Nanobody mutations against a phage tail assembly protein

A phenylalanine on one of the target's helices marks this site on a phage tail assembly protein, with acidic and basic side chains close by. All structures and binding effects here are computed rather than measured, and may be mistaken.

Target sequence: MTTNTEKKIPTWLTLTDEGVTITLRYPTELNHVKTDKVVMRAPTVRDVRAAGAVSGGDAEKRELQLFSSLTEIPPGDLEGLKVVDYSRVQDGYFRMVEESEL

Starting nanobody: QVQLVESGGGLVQAGGSLRLSCAASGFTSSRYNVHWYRQAPGKEREWVAAIYVPRGITHYADSVKGRFTISRDNAKNTVYLQMNSLKPEDTAVYYCNVYDLSTPDGDDEYWGQGTQVTVSS

Predicted complex (target, then binder):
């Protein structure tokens, strides 16, 4: 009895032991390489605190800094993602940290 | 059938305010992003703002940051764009876009027909 207990996970999201992999709809140059996947590790409390410390109360900057740390992609490159792909990265993060959605 | 209807556009003097609404019907997902786009005559469509609905997290284009606010009324399945300190360059047709993140393919995207905003000097 295994088939109907699976959570519905989008085809663009893959679970890994250390986090998630997000498949981009539009391959994009990240870290000087045209890439169609973003690997994001699970955050630690330290990761979250570090992003907050450099953001000056700006929630958008905090999110970009956090995602940059978790993906090892510069914030400027993350800003270069198409809106649909940034939405995938964002949703992949929250699915990962909310656990009940995975 | 999902339908998105924008409203609240109109003619306003520079420095004025408008509030746009994007009302969804036939849409039952709890996990989605709403985006506002705008398109001025002869120009490409430009992204304006977004809200990630599960957490209420917002993002803005630099050109509108500090002047526009996107928000959601959970009870009415409606997203708003409050536009303050309007400038003539904000003149455009404004479109609501919903990207449904709950589907297995992650590809369900819906667009409204748009509402005209005209800012006079």

Numbering is sequential along each chain, not by an antibody scheme. Every mutation is made in the nanobody, and each trial builds on and is compared with the current lead, initially the starting design.

Trial 1. Here's my read on R31E with H59L: probably a large loss in predicted affinity. In CDR1, R31 forms salt bridges with target D91, E98 and E101, where glutamate would likely be repelled. In CDR2, H59 hydrogen-bonds to target E63, which leucine's side chain cannot do. No reliable pose emerges, so these explanations are inferences.

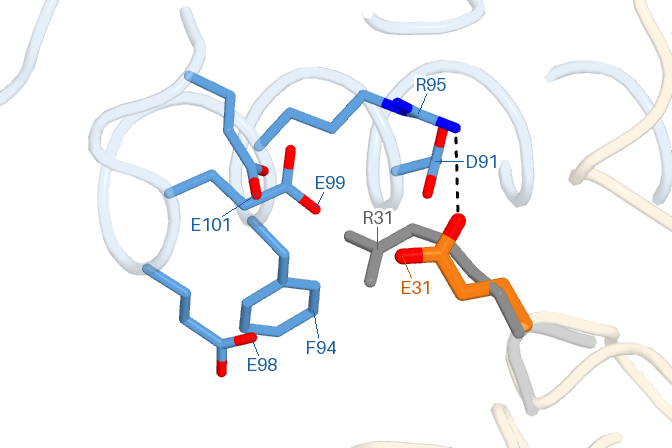
R31E near target D91, R95, E98 and E101, with the old side chain gray, the new one orange and target residues blue. Only one of the repeated predictions is pictured each time, with dashes for its possible hydrogen bonds; only those that persist from model to model count as bonds in the text.

Trial 2. Y52F with E109G: a much worse binder by prediction, with no dependable pose. CDR2's Y52 lies against target Q90, D91 and F94 and hydrogen-bonds to D91. Phenylalanine keeps the ring but lacks the hydroxyl, a plausible cost. CDR3's E109 only grazes target R25, though glycine could also loosen the loop.

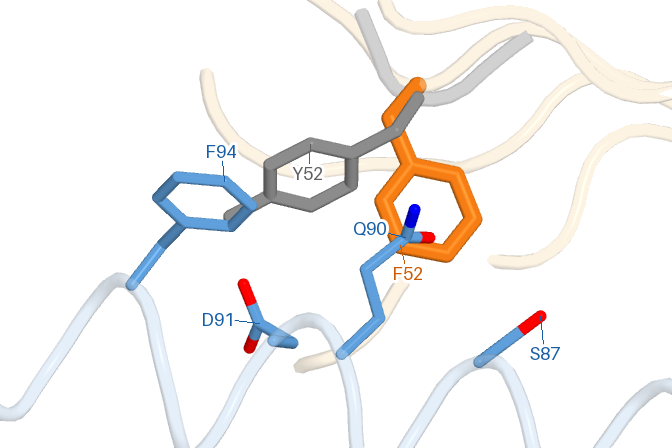
Y52F overlaid on the earlier pose, beside target Q90, D91 and F94.

Trial 3. If R31D and D107N are introduced, binding is expected to weaken sharply. Aspartate would put a negative charge by the acidic partners of R31, while asparagine removes the charge behind CDR3's salt bridge from D107 to target R88. Either could explain why the nanobody cannot be placed confidently.

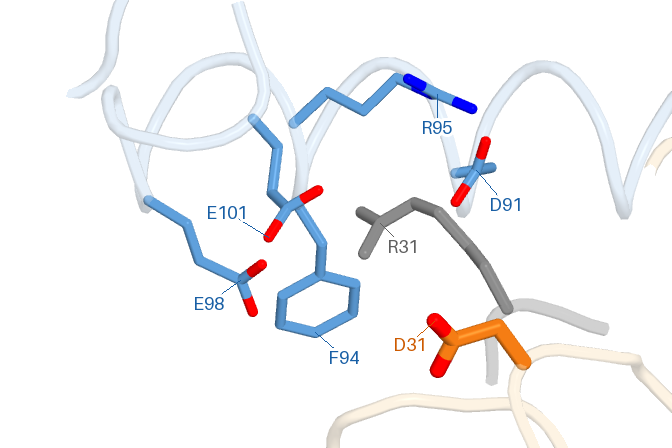
R31D overlaid on the earlier pose, near target D91, R95 and E98.

Trial 4. My read on S102D with D105S: probably a gain in predicted affinity. Both CDR3 positions are peripheral. Position 102 brushes target R95 before and after, and position 105 stays lightly against target T11 while leaving W12. Nanobody Y99 gains packing against target S87. Aspartate may suit the nearby arginine, but no salt bridge appears, and the contacts explain little. This variant becomes the current lead.

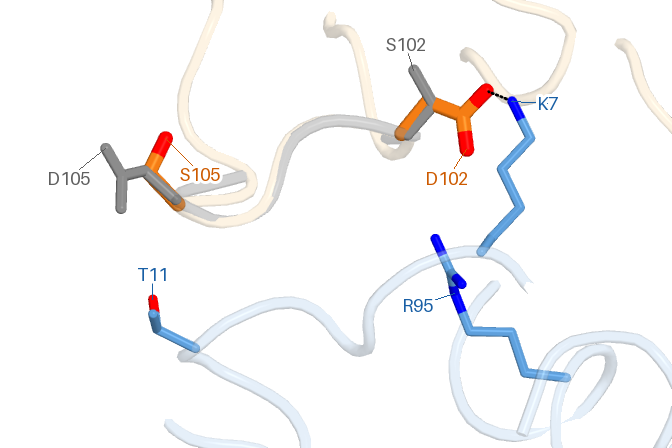
S102D and D105S with target K7, T11 and R95.

Trial 5. I57G with T58D: a far worse binder in the model, with no settled pose. In CDR2, glycine strips away the hydrophobic side chain that rests on target F94. T58 only skims target E60, but aspartate there could add repulsion.

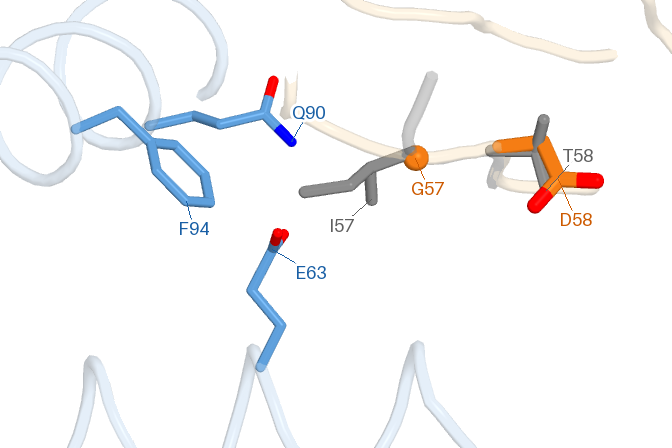
I57G and T58D overlaid on the earlier pose, near target E63, Q90 and F94.

Trial 6. If I57L and L101G go in, predicted binding falls steeply and the pose becomes uncertain. Leucine stays hydrophobic beside target F94 but branches differently. CDR3's L101 sits against target W12 and D91, with a backbone hydrogen bond to target R95. Glycine would forfeit that side-chain packing, perhaps the greater cost.

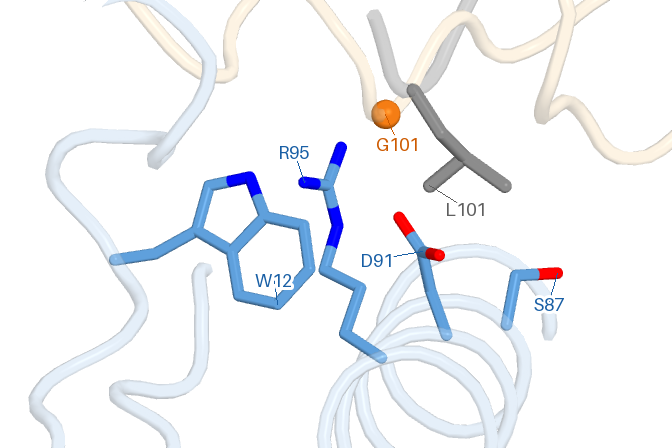
L101G with target W12, S87, D91 and R95.

Trial 7. Here's my read on H35I with Y52F: probably a large drop in computed affinity. CDR1's H35 nestles against target V83, and isoleucine, though nonpolar, may fit poorly where a flat ring sat. Phenylalanine again gives up the hydrogen bond to target D91. Without a credible pose, neither idea can be checked.

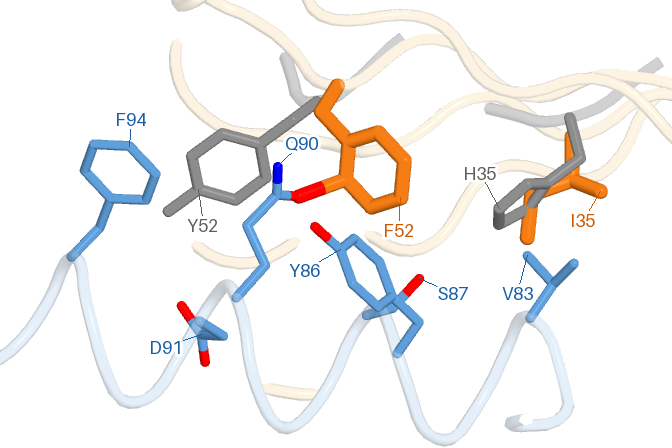
H35I and Y52F with target V83, S87, D91 and F94.

Trial 8. Y52H with L101S: a much weaker predicted binder, with no trustworthy placement. Histidine is shorter than tyrosine and may not reach target D91 while covering F94. Serine is small and polar, and probably cannot replace leucine against target W12.

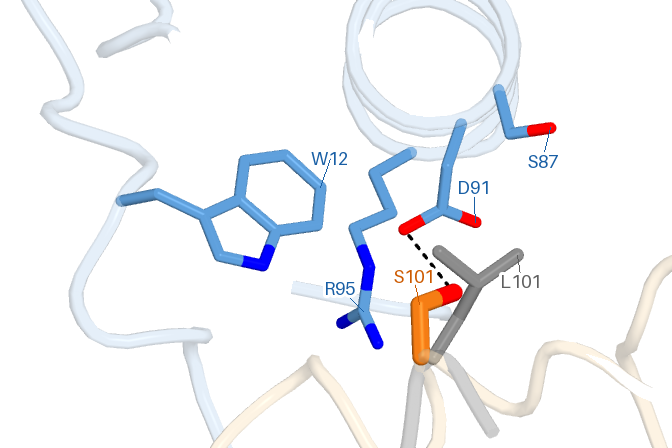
L101S with target W12, S87, D91 and R95.

Trial 9. If L101M and P104A are introduced, binding is predicted to improve. Methionine keeps leucine's contacts with target W12, D91 and R95 and also reaches S87, perhaps because its chain is long and flexible. Alanine loses proline's backbone hydrogen bonding to target T11, but nanobody G106 gains a backbone hydrogen bond to target W12. Nanobody N33 loses its bond to target S87. Neither mutation can be credited alone, and both carry into the current lead.

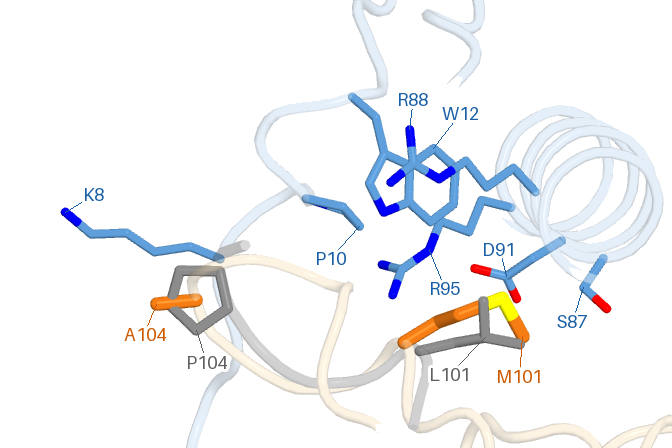
L101M and P104A with target P10, W12, S87, D91 and R95.

Trial 10. My read on Y52F with Y99R: probably a major loss in predicted affinity. CDR3's Y99 lies across target V84, S87 and R88 and hydrogen-bonds to R88. Arginine would trade that ring for a positive charge beside another, while position 52 loses its hydroxyl. The model finds no convincing pose.

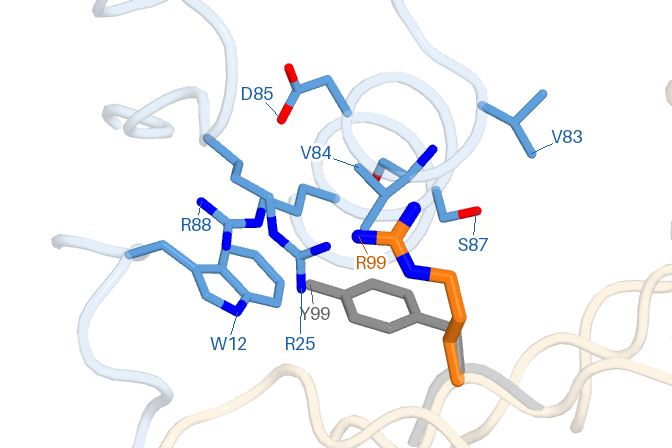
Y99R overlaid on the earlier pose, near target V84, S87 and R88.

Trial 11. T103S with D108E: a better binder by prediction. Both are conservative CDR3 changes. Serine keeps threonine's glancing contact with target K8 and adds one with P10, while position 108 has no lasting target contact either way. Nanobody A104 now forms a backbone-to-backbone hydrogen bond with target T11, so the benefit may come indirectly through loop shape. The current lead takes both.

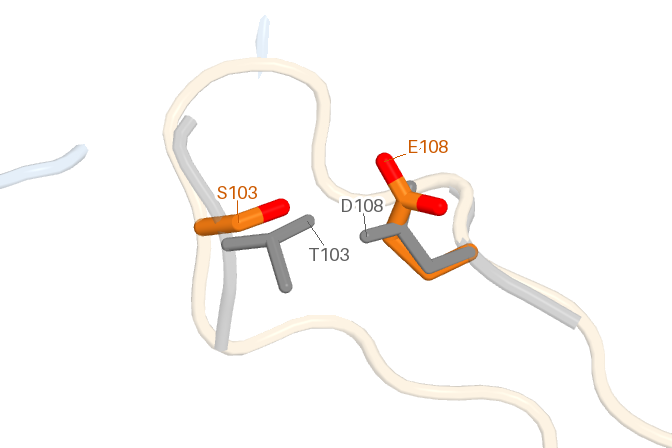
T103S and D108E, with no target residue close enough to draw.

Trial 12. If R55F and E109Q are introduced, modelled binding weakens greatly, leaving no reliable pose. CDR2's R55 lies along target F94 and forms a salt bridge with E98. Phenylalanine could pack but cannot pair with the acid. Glutamine likewise removes the charge that E109 now uses to bridge to target R25.

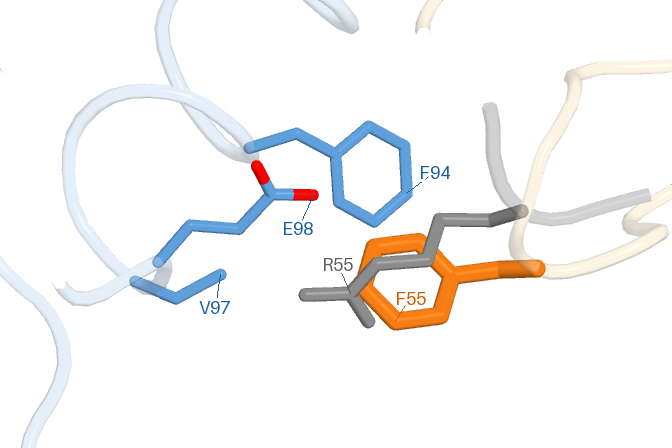
R55F with target F94, V97 and E98.

Trial 13. Here's my read on Y52E with I57V: probably far lower predicted affinity. Glutamate replaces an aromatic ring with a negative charge next to target D91, and valine shortens the side chain meeting target F94. Both plausibly erode the same patch, though the variant's placement is unresolved.

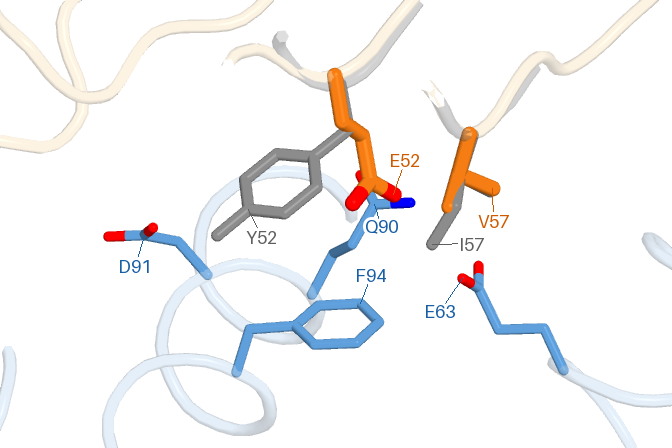
Y52E and I57V overlaid on the earlier pose, near target Q90, D91 and F94.

Trial 14. Y52W with D107N: a much poorer binder as computed, with no dependable pose. Tryptophan is bulkier and puts its hydrogen-bond donor elsewhere, so it may not fit tyrosine's place by target D91. D107 now bridges to both target R25 and R88, which neutral asparagine cannot do.

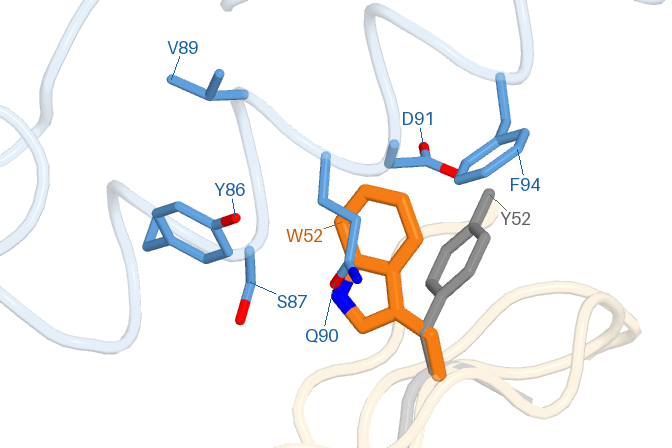
Y52W overlaid on the earlier pose, near target Q90, D91 and F94.

Trial 15. If H35A and D107Y go in, binding is expected to weaken severely. Alanine removes the ring that meets target V83 and now also hydrogen-bonds to S87. Tyrosine puts an uncharged, bulky group by target R25 and R88. Either loss could underlie the uncertain pose.

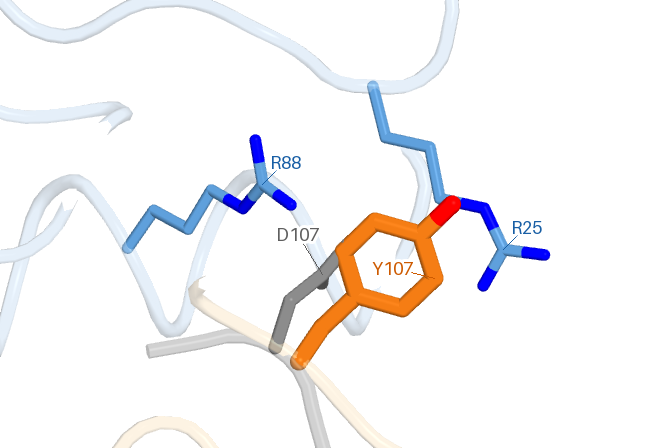
D107Y with target R25 and R88.

Trial 16. My read on R55S with S103D: probably a steep loss in predicted affinity, with no settled pose. Serine lacks the length to cover target F94 and the charge to pair with E98. Position 103 only brushes target K8 and P10, so I suspect the arginine matters more.

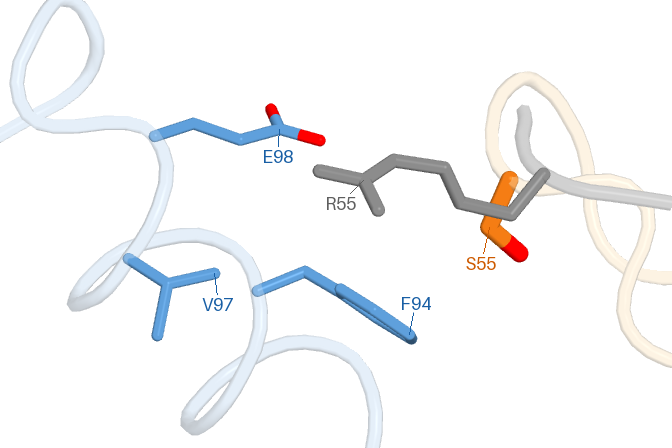
R55S with target F94, V97 and E98.

Trial 17. R31G with Y52G: a far worse predicted binder that cannot be placed with confidence. The glycines remove R31's salt bridges to target D91 and E98 and Y52's contacts with target Q90, D91 and F94, probably leaving that stretch of helix poorly held.

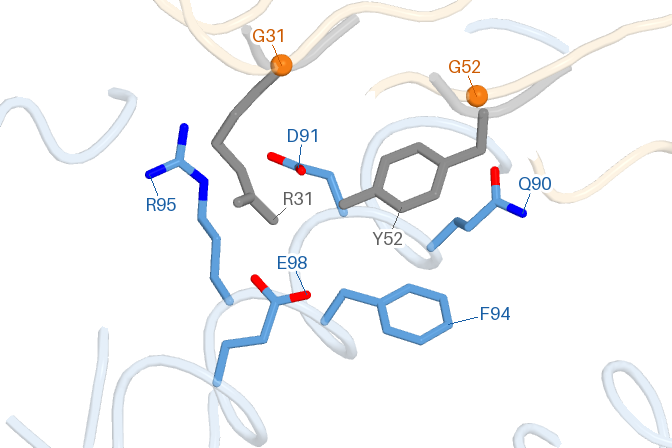
R31G and Y52G overlaid on the earlier pose, near target D91, F94 and E98.

The best design is the lead from trial 11, carrying L101M, S102D, T103S, P104A, D105S and D108E, all in CDR3. It is predicted to bind far better than the start, with moderate confidence in its interface.

Final nanobody: QVQLVESGGGLVQAGGSLRLSCAASGFTSSRYNVHWYRQAPGKEREWVAAIYVPRGITHYADSVKGRFTISRDNAKNTVYLQMNSLKPEDTAVYYCNVYDMDSASGDEEYWGQGTQVTVSS

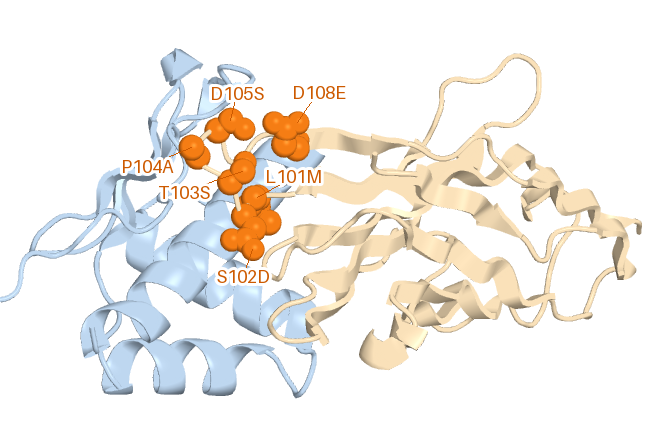
The final complex, with the target pale blue, the binder pale orange and side chains that differ from the start as orange spheres.

The predictions favor surrounding target F94 with a tyrosine at nanobody position 52, an isoleucine at 57 and an arginine at 55. The tyrosine also hydrogen-bonds to target D91. They favor matched charges too: nanobody R31 and R55 toward the target's D91 and E98 patch, and nanobody D107 and E109 toward its R25 and R88 patch.

Elsewhere, the modelled interface uses nanobody H35 and W47 against target V83, nanobody Y99 across target V84, S87 and R88, and nanobody H59 and K65 by target E63 and E60. Position 101 appears to need a sizeable hydrophobic side chain, such as methionine, against target W12. The stretch just after it has room for change, with backbone hydrogen bonds to target T11 and W12.

The predictions argue against reversing or neutralizing the paired charges, shrinking the packing residues, or replacing Y52 or I57 even with close relatives. Because every trial pairs mutations, the preference at any single position remains an inference.